# Antibody Fv replacements against an Acetobacteraceae cache domain-containing protein

An arginine in the middle of a long loop is the most distinctive residue of this site on the target, a cache domain-containing protein from Acetobacteraceae. The loop mixes charged, polar and hydrophobic residues, and neighbouring helices and strands complete the surface. All structures and binding effects described here come from computation, and none from measurement.

Target sequence: MSRRLCLPALLLWGALASGAAAQEVGGAGQRAETERFLRDAVSYIDQVGPEQAFAAFNDPQGRFIVGERYVFCNRINGTVLAHGFNPALLGRNLASLRDARGKPFAAALIRIAVTEGQGWLSYEWFNPATRQTEVKDTLIIRVREDIVCGAGHYRR

Starting Fv: VH: EVKLEESGAELVRPGASVTLSCAASGYILKNSDSHWVKQPPVGGLEWIGTLFSYDDYAAYNQNFKGRATLTADKSSSTAYMELRSLTSEDSAVYYCTREGLYRLGGMYDVALEYWGQGTSVTVSS VL: DIQMTQSPSSLSASLGGKVTITCQSSQDIDGFIGWYQHKPGKGPRLLIHYASKLQPDIPSRFSGSGSGRDYSFSISNLEPEDTATYYCLQTNNLLWTFGAGTKLELK

Modelled complex:
């Protein structure tokens, strides 16, 4: 009967299961946090209107910049309306540009928002917190007929 | 060496459809997109559309939307353009082309670096 | 849609001379413009990308400049093989637009 107590084996199994759960939570946790962050920004657009919301998103000292997280918005034609980290992008169009792997990140994000209403895309982008180009997972949402907004996180 | 080989000349009747093909051989940039360009006998070059290899989404010039369909077979590195409801105004040389990627800060710009020889399409009544 | 106005429609010039071709876009295109040479019986050839960046095998007598809505392309020290039609192409968005072209003939 003492062998059935296998408490050492159960503890080892429990530790392994805890470790696996921690890794799984890490990935799913980032997406959940990004979605909540973007949903809060979209709610703010509904409260104050796009013009005032974009001014808040563009504010480098604003509430919508948290570590490596920031909000961006584009017209469906690709024109940048808001970008929380890089004001040099405002008014520019990124639709023809590619990431380092050739991915048409801006065009693909816009397509996802227009055809699906929302969705995720992974691409390479500058991380303002580390100042390196890293893989970013971005959620994009269609917030108005001609406006899409997104936010992302950089993979750990 | 990169080479784009287009299908041969086409002689078709008004109202018909045609499908042009473009096979890539040699080194091709990973995830390159397919582009198509019209050269009419009178007038200048006209961009028809782009097929994005990432997700097979196609963007079309308004003049061709609804009449053109861009597709590709990635296993054979072959791009296709179907052009429907042909009229005499569709008589032209049609080019396939693939972009080159050029570093621009942390991103890449595109330009049409690789071109096929062109396919002549003649629409005759 | 972005319109591209290319001028002039044709040019006649002497060997060793210089020509300048312009493209004006209907809105700011941020330098996302390429210049192409097209000769009869051949596919177009990319000369310049991103307004001013010369392709590797293209001689330095070809040049491009401009910003915003106004772009120029020049060929100096003209040679017989420069007889061709030249096009600008804007690539600033999903819907690309060629200029109408400039036919260059050498005397």
């Amino acid at each position: 009967m003492s062998r059935r107590l296998c408490l050492p084996a159960l503890l080892l199994w429990g530790a392994l299961a805890s470790g696996a759960a921690a890794q799984e939570v890490g990935g799913a946790g980032q997406r959940a946090e990004t979605e909540r962050f973007l949903r809060d920004a979209v709610s703010y657009i509904d409260q104050v209107g796009p013009e005032q919301a974009f001014a808040a998103f563009n504010d480098p000292q604003g509430r919508f910049i948290v570590g490596e997280r920031y909000v961006f918005c584009n017209r469906i034609n690709g024109t940048v309306l808001a970008h929380g980290f890089n004001p040099a992008l405002l008014g520019r169009n990124l639709a023809s540009l590619r990431d380092a792997r050739g991915k048409p990140f801006a065009a693909a994000l816009i397509r996802i928002a227009v055809t699906e209403g929302q969705g995720w895309l992974s691409y390479e982008w500058f991380n303002p917190a580390t100042r390196q180009t890293e893989v970013k997972d971005t959620l994009i949402i269609r917030v108005r007929e001609d406006i899409v907004c997104g936010a992302g996180h950089y993979r750990r | 060496e990169v080479k784009l080989e287009e299908s041969g000349a086409e002689l078709v009747r008004p109202g018909a459809s045609v499908t042009l093909s473009c096979a890539a051989s040699g080194y091709i940039l990973k995830n390159s997109d397919s582009h198509w360009v019209k050269q009419p006998p009178v007038g200048g070059l006209e961009w028809i559309g782009t097929l994005f290899s990432y997700d097979d989404y196609a963007a079309y010039n308004q003049n061709f939307k609804g009449r053109a369909t861009l597709t590709a077979d990635k296993s054979s590195s072959t791009a296709y353009m179907e052009l429907r409801s042909l009229t005499s105004e569709d008589s032209a040389v049609y080019y396939c082309t693939r972009e080159g990627l050029y570093r621009l800060g942390g991103m890449y710009d595109v330009a049409l670096e690789y071109w096929g020889q062109g396919t002549s399409v003649t629409v005759s009544s | 849609d972005i319109q591209m106005t290319q001028s002039p429609s044709s040019l006649s010039a002497s060997l060793g001379g210089k020509v300048t071709i312009t493209c004006q876009s209907s809105q700011d295109i941020d330098g996302f413009i390429g210049w192409y040479q097209h000769k009869p019986g051949k596919g177009p050839r990319l000369l310049i990308h991103y307004a001013s960046k010369l392709q590797p095998d293209i001689p330095s007598r070809f040049s491009g400049s401009g910003s915003g809505r106004d772009y120029s392309f020049s060929i100096s020290n003209l040679e017989p093989e420069d007889t061709a039609t030249y096009y600008c192409l804007q690539t600033n968005n999903l819907l690309w637009t060629f200029g109408a072209g400039t036919k260059l003939e050498l005397k």

Numbering is sequential along each chain, with no antibody scheme applied. Binder residues are marked heavy or light. Each mutant is made from, and compared with, the best design so far, called the reference.

At the start, that arginine, target Arg98, forms a salt bridge with heavy Asp33 and lies among heavy Leu101, Tyr108 and Val110 of CDR-H3. Heavy Met107 rests on a hydrophobic patch of target Leu97, Phe105 and Trp125. CDR-H2 covers target Pro104 and reaches the helix bearing Arg111, while the light chain meets the target loop around Arg92, Ser96 and Leu97.

1. Heavy Y108A with light L94M comes out behind in the prediction. Heavy Tyr108 lies against target Arg98, Asp99 and Ala100, and its backbone hydrogen-bonds to that of Arg98. Alanine keeps the bond but gives up the packing. In CDR-L3, methionine meets target Ala95 and Ala107 just as leucine does. The pose shifts, and although new contacts appear, heavy Leu101 leaves target Arg98 and heavy Met107 leaves target Phe105. The missing ring is a plausible cause, but the two replacements are not separated.

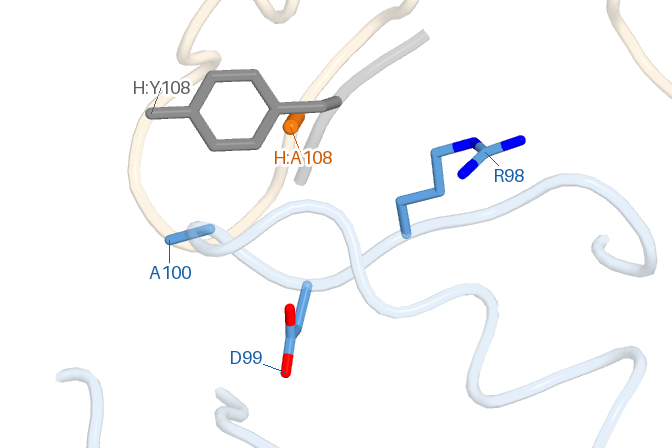
Heavy Y108A beside target Arg98, Asp99 and Ala100, with the old side chain in gray, the new one in orange and target residues in blue. Dashes in these pictures mark polar contacts in a single prediction; the description keeps to bonds found in a majority of the models.

2. Heavy D109S is predicted to be harmless, with no gain to justify changing the reference. This CDR-H3 residue only grazes target Leu97, as either aspartate or serine. A leucine offers a carboxylate nothing to pair with, so the charge probably contributes little to the interface.

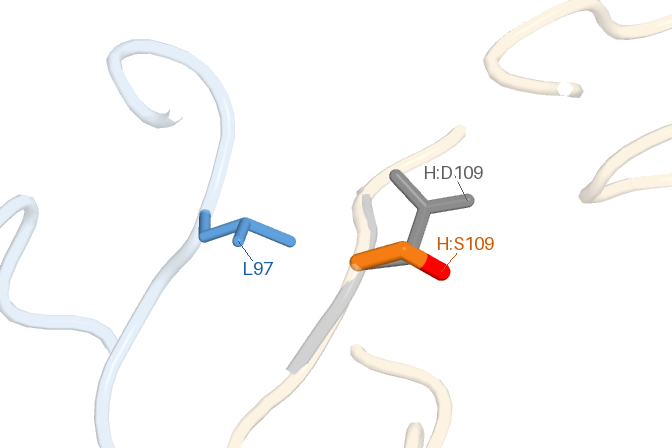
Heavy D109S near target Leu97, with the old binder laid onto the new pose.

3. Heavy D33Y with heavy Y54M gives a large predicted loss. In the reference, heavy Asp33 of CDR-H1 pairs with target Arg98, and heavy Tyr54 of CDR-H2 lies across target Lys103, Ala108 and Leu121. The mutant cannot be placed reliably on the target, so its contacts are unknown. Trading a counter-charge for a bulky ring could be responsible, as could trading a broad aromatic face for a flexible chain.

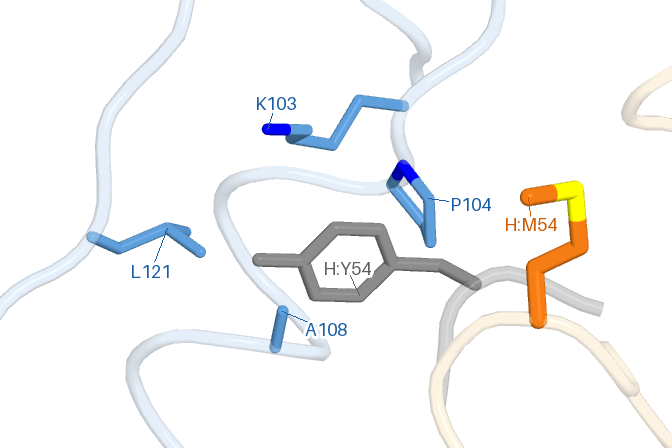
Heavy Y54M laid onto the reference pose, among target Lys103, Pro104, Ala108 and Leu121.

4. With heavy M107I and heavy Y108V, predicted affinity is much lower. These CDR-H3 neighbours normally cover the hydrophobic patch and the target loop from Arg98 to Ala100, and no dependable binding arrangement emerges once they are replaced. Both new residues branch next to the backbone and have a shorter reach, which may cost packing or distort CDR-H3. Their individual shares are unknown.

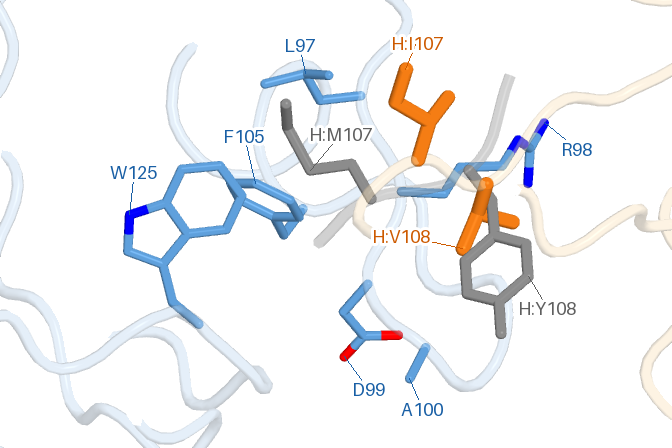
Heavy Y108V and M107I with target Leu97 to Ala100, Phe105 and Trp125.

5. Heavy L29S comes out about level in the prediction and is not carried forward. Neither side chain at this CDR-H1 position makes lasting contact with the target. Elsewhere, heavy Asn31 reaches target Gly102 and heavy Glu99 pairs with target Arg98, while heavy Leu101 loses target Arg98 and heavy Tyr108 loses target Asp99. These exchanges may roughly cancel.

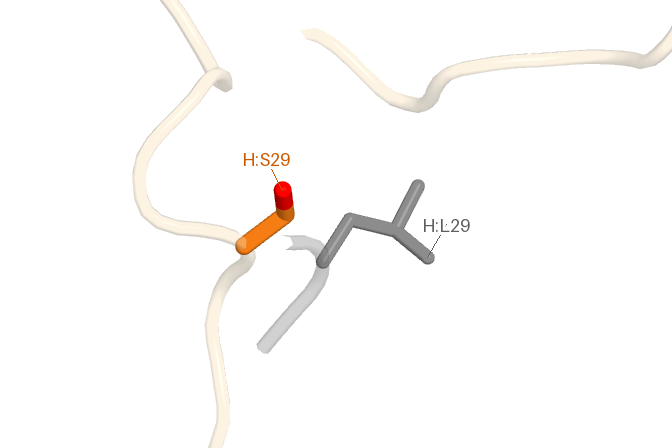
Heavy L29S, with no target residue close enough to be drawn.

6. With heavy Y54K and light N92Y, the modelled interface deteriorates sharply. Heavy Tyr54 normally contacts target Lys103, Ala108 and Leu121, whereas light Asn92 of CDR-L3 only brushes target Asn93 and Ser96. The mutant's position is too uncertain to read contacts from. The new lysine may be repelled by target Lys103 and suit the nonpolar neighbours poorly, but crowding by the new light-chain tyrosine is also possible.

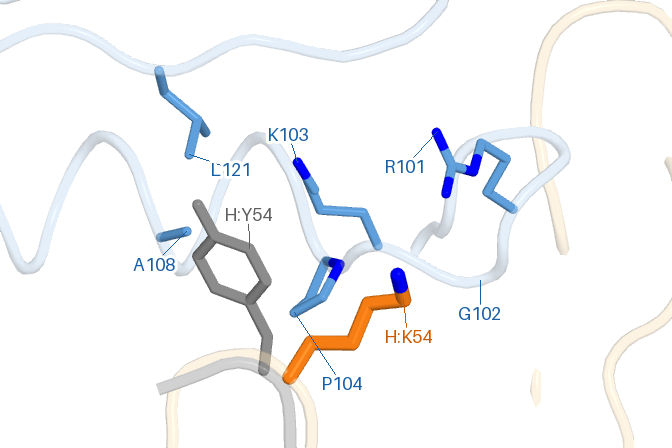
Heavy Y54K laid onto the reference pose, near target Arg101 to Pro104, Ala108 and Leu121.

7. Heavy Y54M with heavy Y57K comes out far behind in the prediction. CDR-H2 gives up the ring beside target Ala108 and Leu121 and the ring against target Arg111, and no trustworthy pose remains. An aromatic face is a good partner for arginine, whereas lysine brings a like charge. Heavy Tyr54 is again replaced in a large predicted loss, which suggests that it matters, though a second replacement accompanies it each time.

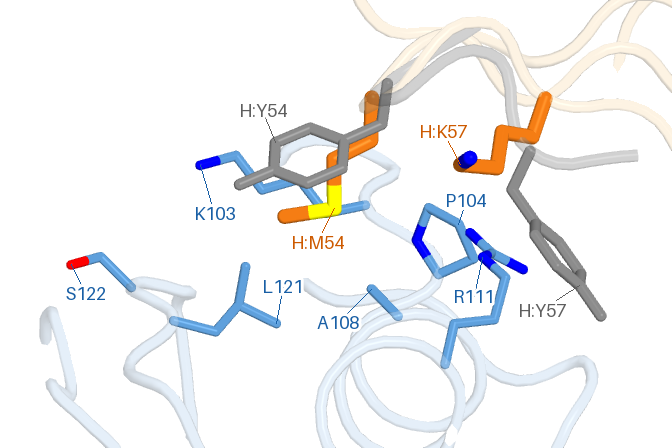
Heavy Y54M and Y57K with target Lys103, Pro104, Ala108, Arg111 and Leu121.

8. Heavy L104V is predicted to be very harmful. This CDR-H3 leucine makes only glancing contact with target Leu97, yet the valine mutant has no reliable placement. The contacts do not explain so large an effect. The leucine may support the shape of CDR-H3 in a way that the shorter, beta-branched valine cannot.

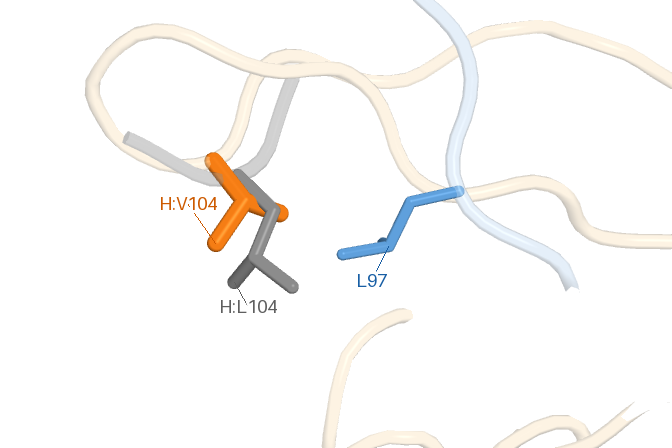
Heavy L104V near target Leu97.

9. Heavy Y108I with light N93S brings a large predicted loss. In the reference, heavy Tyr108 holds target Arg98 to Ala100, and light Asn93 of CDR-L3 makes a backbone hydrogen bond to target Ser96. The mutant's contacts cannot be assigned with confidence. Both positions engage the same target loop, so either replacement or both could disturb the fit.

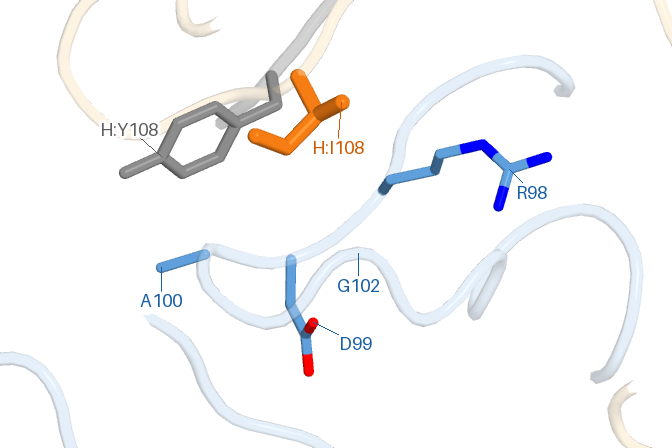
Heavy Y108I with target Arg98, Asp99, Ala100 and Gly102.

10. With heavy Y108Q, predicted affinity is far lower. The tyrosine's backbone bond and packing along target Arg98 to Ala100 give way to an unresolved binding mode. This single replacement shows that a change at heavy 108 is enough to upset the modelled complex. Glutamine can form hydrogen bonds, but its flexible chain apparently does not stand in for the ring.

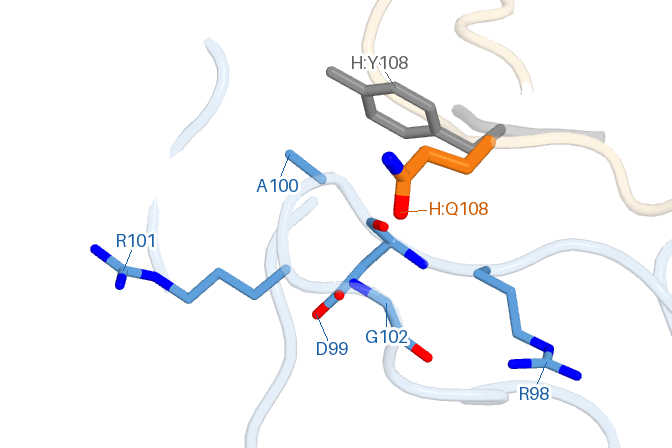
Heavy Y108Q beside the target loop from Arg98 to Gly102.

11. Heavy Y108E comes out far behind in the prediction. Glutamate might seem a natural partner for target Arg98, but the tyrosine it replaces also lies against target Asp99, and the mutant settles into no credible pose. Repulsion from that aspartate may contribute. Since neutral glutamine fares similarly, side-chain shape is the likelier common cause.

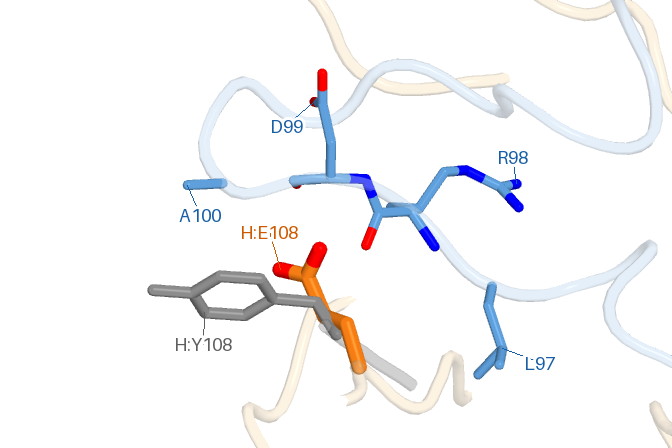
Heavy Y108E laid onto the reference pose, with target Leu97, Arg98, Asp99 and Ala100.

12. With heavy Y108I and light N93Q, the modelled interface deteriorates severely. As in mutant 9, residues that contact target Ser96 and Arg98 to Ala100 are replaced, and the new contacts are uncertain. Glutamine in place of serine at light 93 brings no recovery. Suspicion falls on the shared isoleucine, although it is not tested alone and both mutants also lack light Asn93.

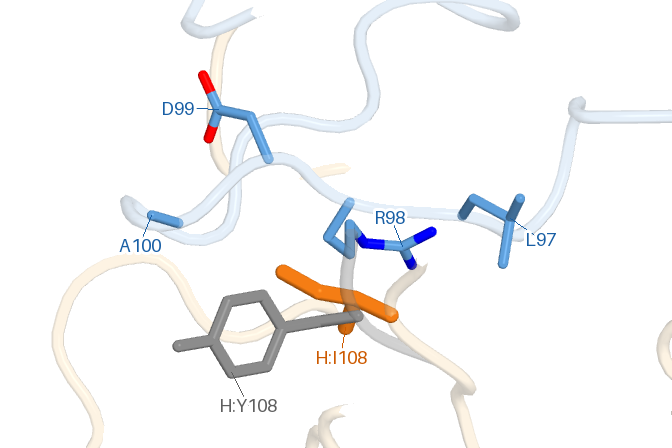
Heavy Y108I laid onto the reference pose, beside target Leu97 to Ala100.

13. Heavy Y108N leaves predicted affinity about the same, and the reference keeps its tyrosine. Asparagine preserves the backbone bond to target Arg98 and exchanges the ring's packing for hydrogen bonds to the backbone of target Asp99 and Ala100. Heavy Glu99 also gains a salt bridge to target Arg98. The amide, one methylene closer to the backbone than in glutamine, seems to sit at a suitable distance from the target's main chain. This stretch apparently accepts either an aromatic cover or well-placed hydrogen bonds.

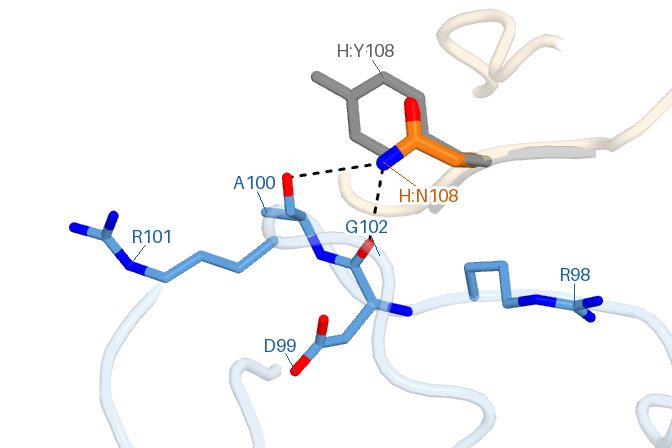
Heavy Y108N beside the target loop from Arg98 to Gly102.

14. Light N93T is predicted to be harmful. The backbone hydrogen bond to target Ser96 disappears, and threonine only skims target Asn77, Asn93 and Ala95. Light Leu94 loses target Ala95 and heavy Tyr108 loses target Asp99, although heavy Glu99 gains its salt bridge to target Arg98. A side chain can influence a backbone bond through local conformation, and beta-branched threonine may reshape this part of CDR-L3.

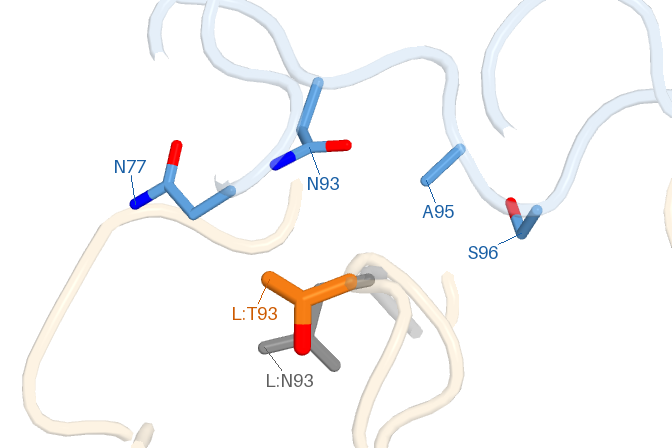
Light N93T with target Asn77, Asn93, Ala95 and Ser96.

15. Heavy K30T with heavy D56S comes out ahead in the prediction and becomes the reference. Heavy 30 is in CDR-H1 and heavy 56 in CDR-H2, and neither holds a steady contact with the target before or after, so contacts do not account for the gain. Small neutral side chains in place of charged ones may help these loops present their neighbouring residues. Neither replacement can be credited alone.

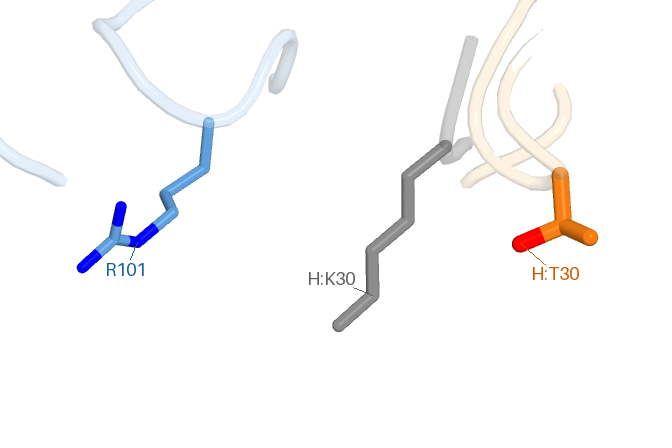
Heavy K30T near target Arg101.

16. Heavy Y102F with heavy M107L is predicted to be harmless but no more, so neither replacement is kept. Heavy 102 in CDR-H3 has no lasting target contact with either ring. Leucine at heavy 107 covers target Leu97, Phe105 and Trp125 as methionine does, which suggests that the patch needs hydrophobic bulk of suitable shape and has no special use for sulfur. Elsewhere, light Asp30 loses its packing against target Arg92.

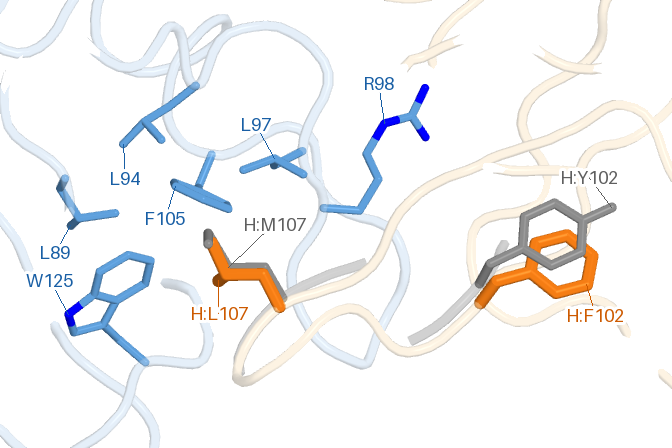
Heavy M107L and Y102F with target Leu89, Leu94, Leu97, Arg98, Phe105 and Trp125.

17. With light F32L, the modelled interface improves, and the mutant becomes the reference. This CDR-L1 position rests against target Leu97 as either phenylalanine or leucine. The new contacts arise in the other chain, where heavy Leu101 reaches target Gly102 and heavy Met107 reaches target Leu94. The smaller side chain may keep the hydrophobic contact while letting CDR-H3 settle closer to the target.

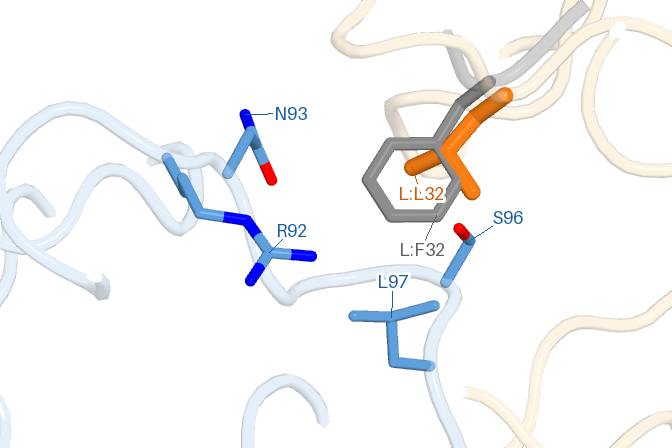
Light F32L with target Arg92, Asn93, Ser96 and Leu97.

The best design overall is mutant 17, which carries heavy K30T, heavy D56S and light F32L. It comes out far ahead of the starting Fv in the prediction, and its interface is modelled with confidence.

Final Fv: VH: EVKLEESGAELVRPGASVTLSCAASGYILTNSDSHWVKQPPVGGLEWIGTLFSYDSYAAYNQNFKGRATLTADKSSSTAYMELRSLTSEDSAVYYCTREGLYRLGGMYDVALEYWGQGTSVTVSS VL: DIQMTQSPSSLSASLGGKVTITCQSSQDIDGLIGWYQHKPGKGPRLLIHYASKLQPDIPSRFSGSGSGRDYSFSISNLEPEDTATYYCLQTNNLLWTFGAGTKLELK

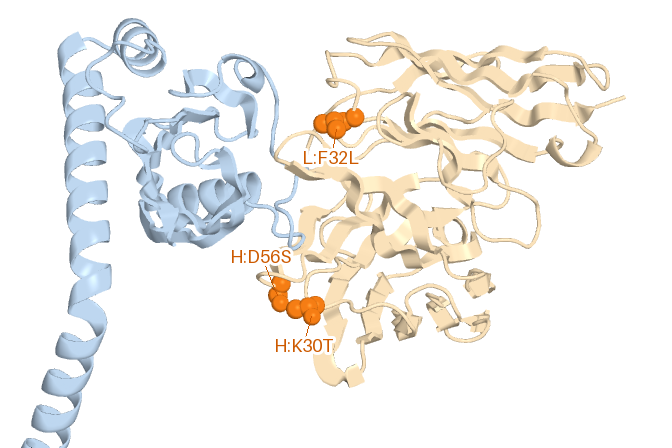
The whole final complex, with the target in pale blue, the binder in pale orange and the side chains that differ from the start as orange spheres.

The predictions favor a binder that surrounds target Arg98, with a carboxylate at heavy 33, aliphatic side chains at heavy 101 and 110, and a backbone hydrogen bond from heavy 108. Tyrosine and asparagine serve about equally at heavy 108. The hydrophobic patch takes methionine or leucine at heavy 107, and leucine is preferred to phenylalanine at light 32, beside target Leu97.

Around this centre, the favored design keeps aromatic rings at heavy 52, 54 and 57, and pairs heavy Asp55 with target Arg111 and light Asp30 with target Arg92. Heavy Asn31 bonds to the backbone of target Arg101, light Thr91 makes a backbone bond to target Ser96, and light Leu94 covers target Ala95 and Ala107. Outside direct contact, heavy Thr30 and Ser56 are favored as a pair.

The predictions argue against glutamine or glutamate at heavy 108 and valine at heavy 104. They also prefer asparagine to threonine at light 93, although its bond to target Ser96 is not among the final contacts. On the weaker evidence of paired replacements, they discourage alanine, valine or isoleucine at heavy 108, and giving up heavy Asp33, Tyr54 or Tyr57.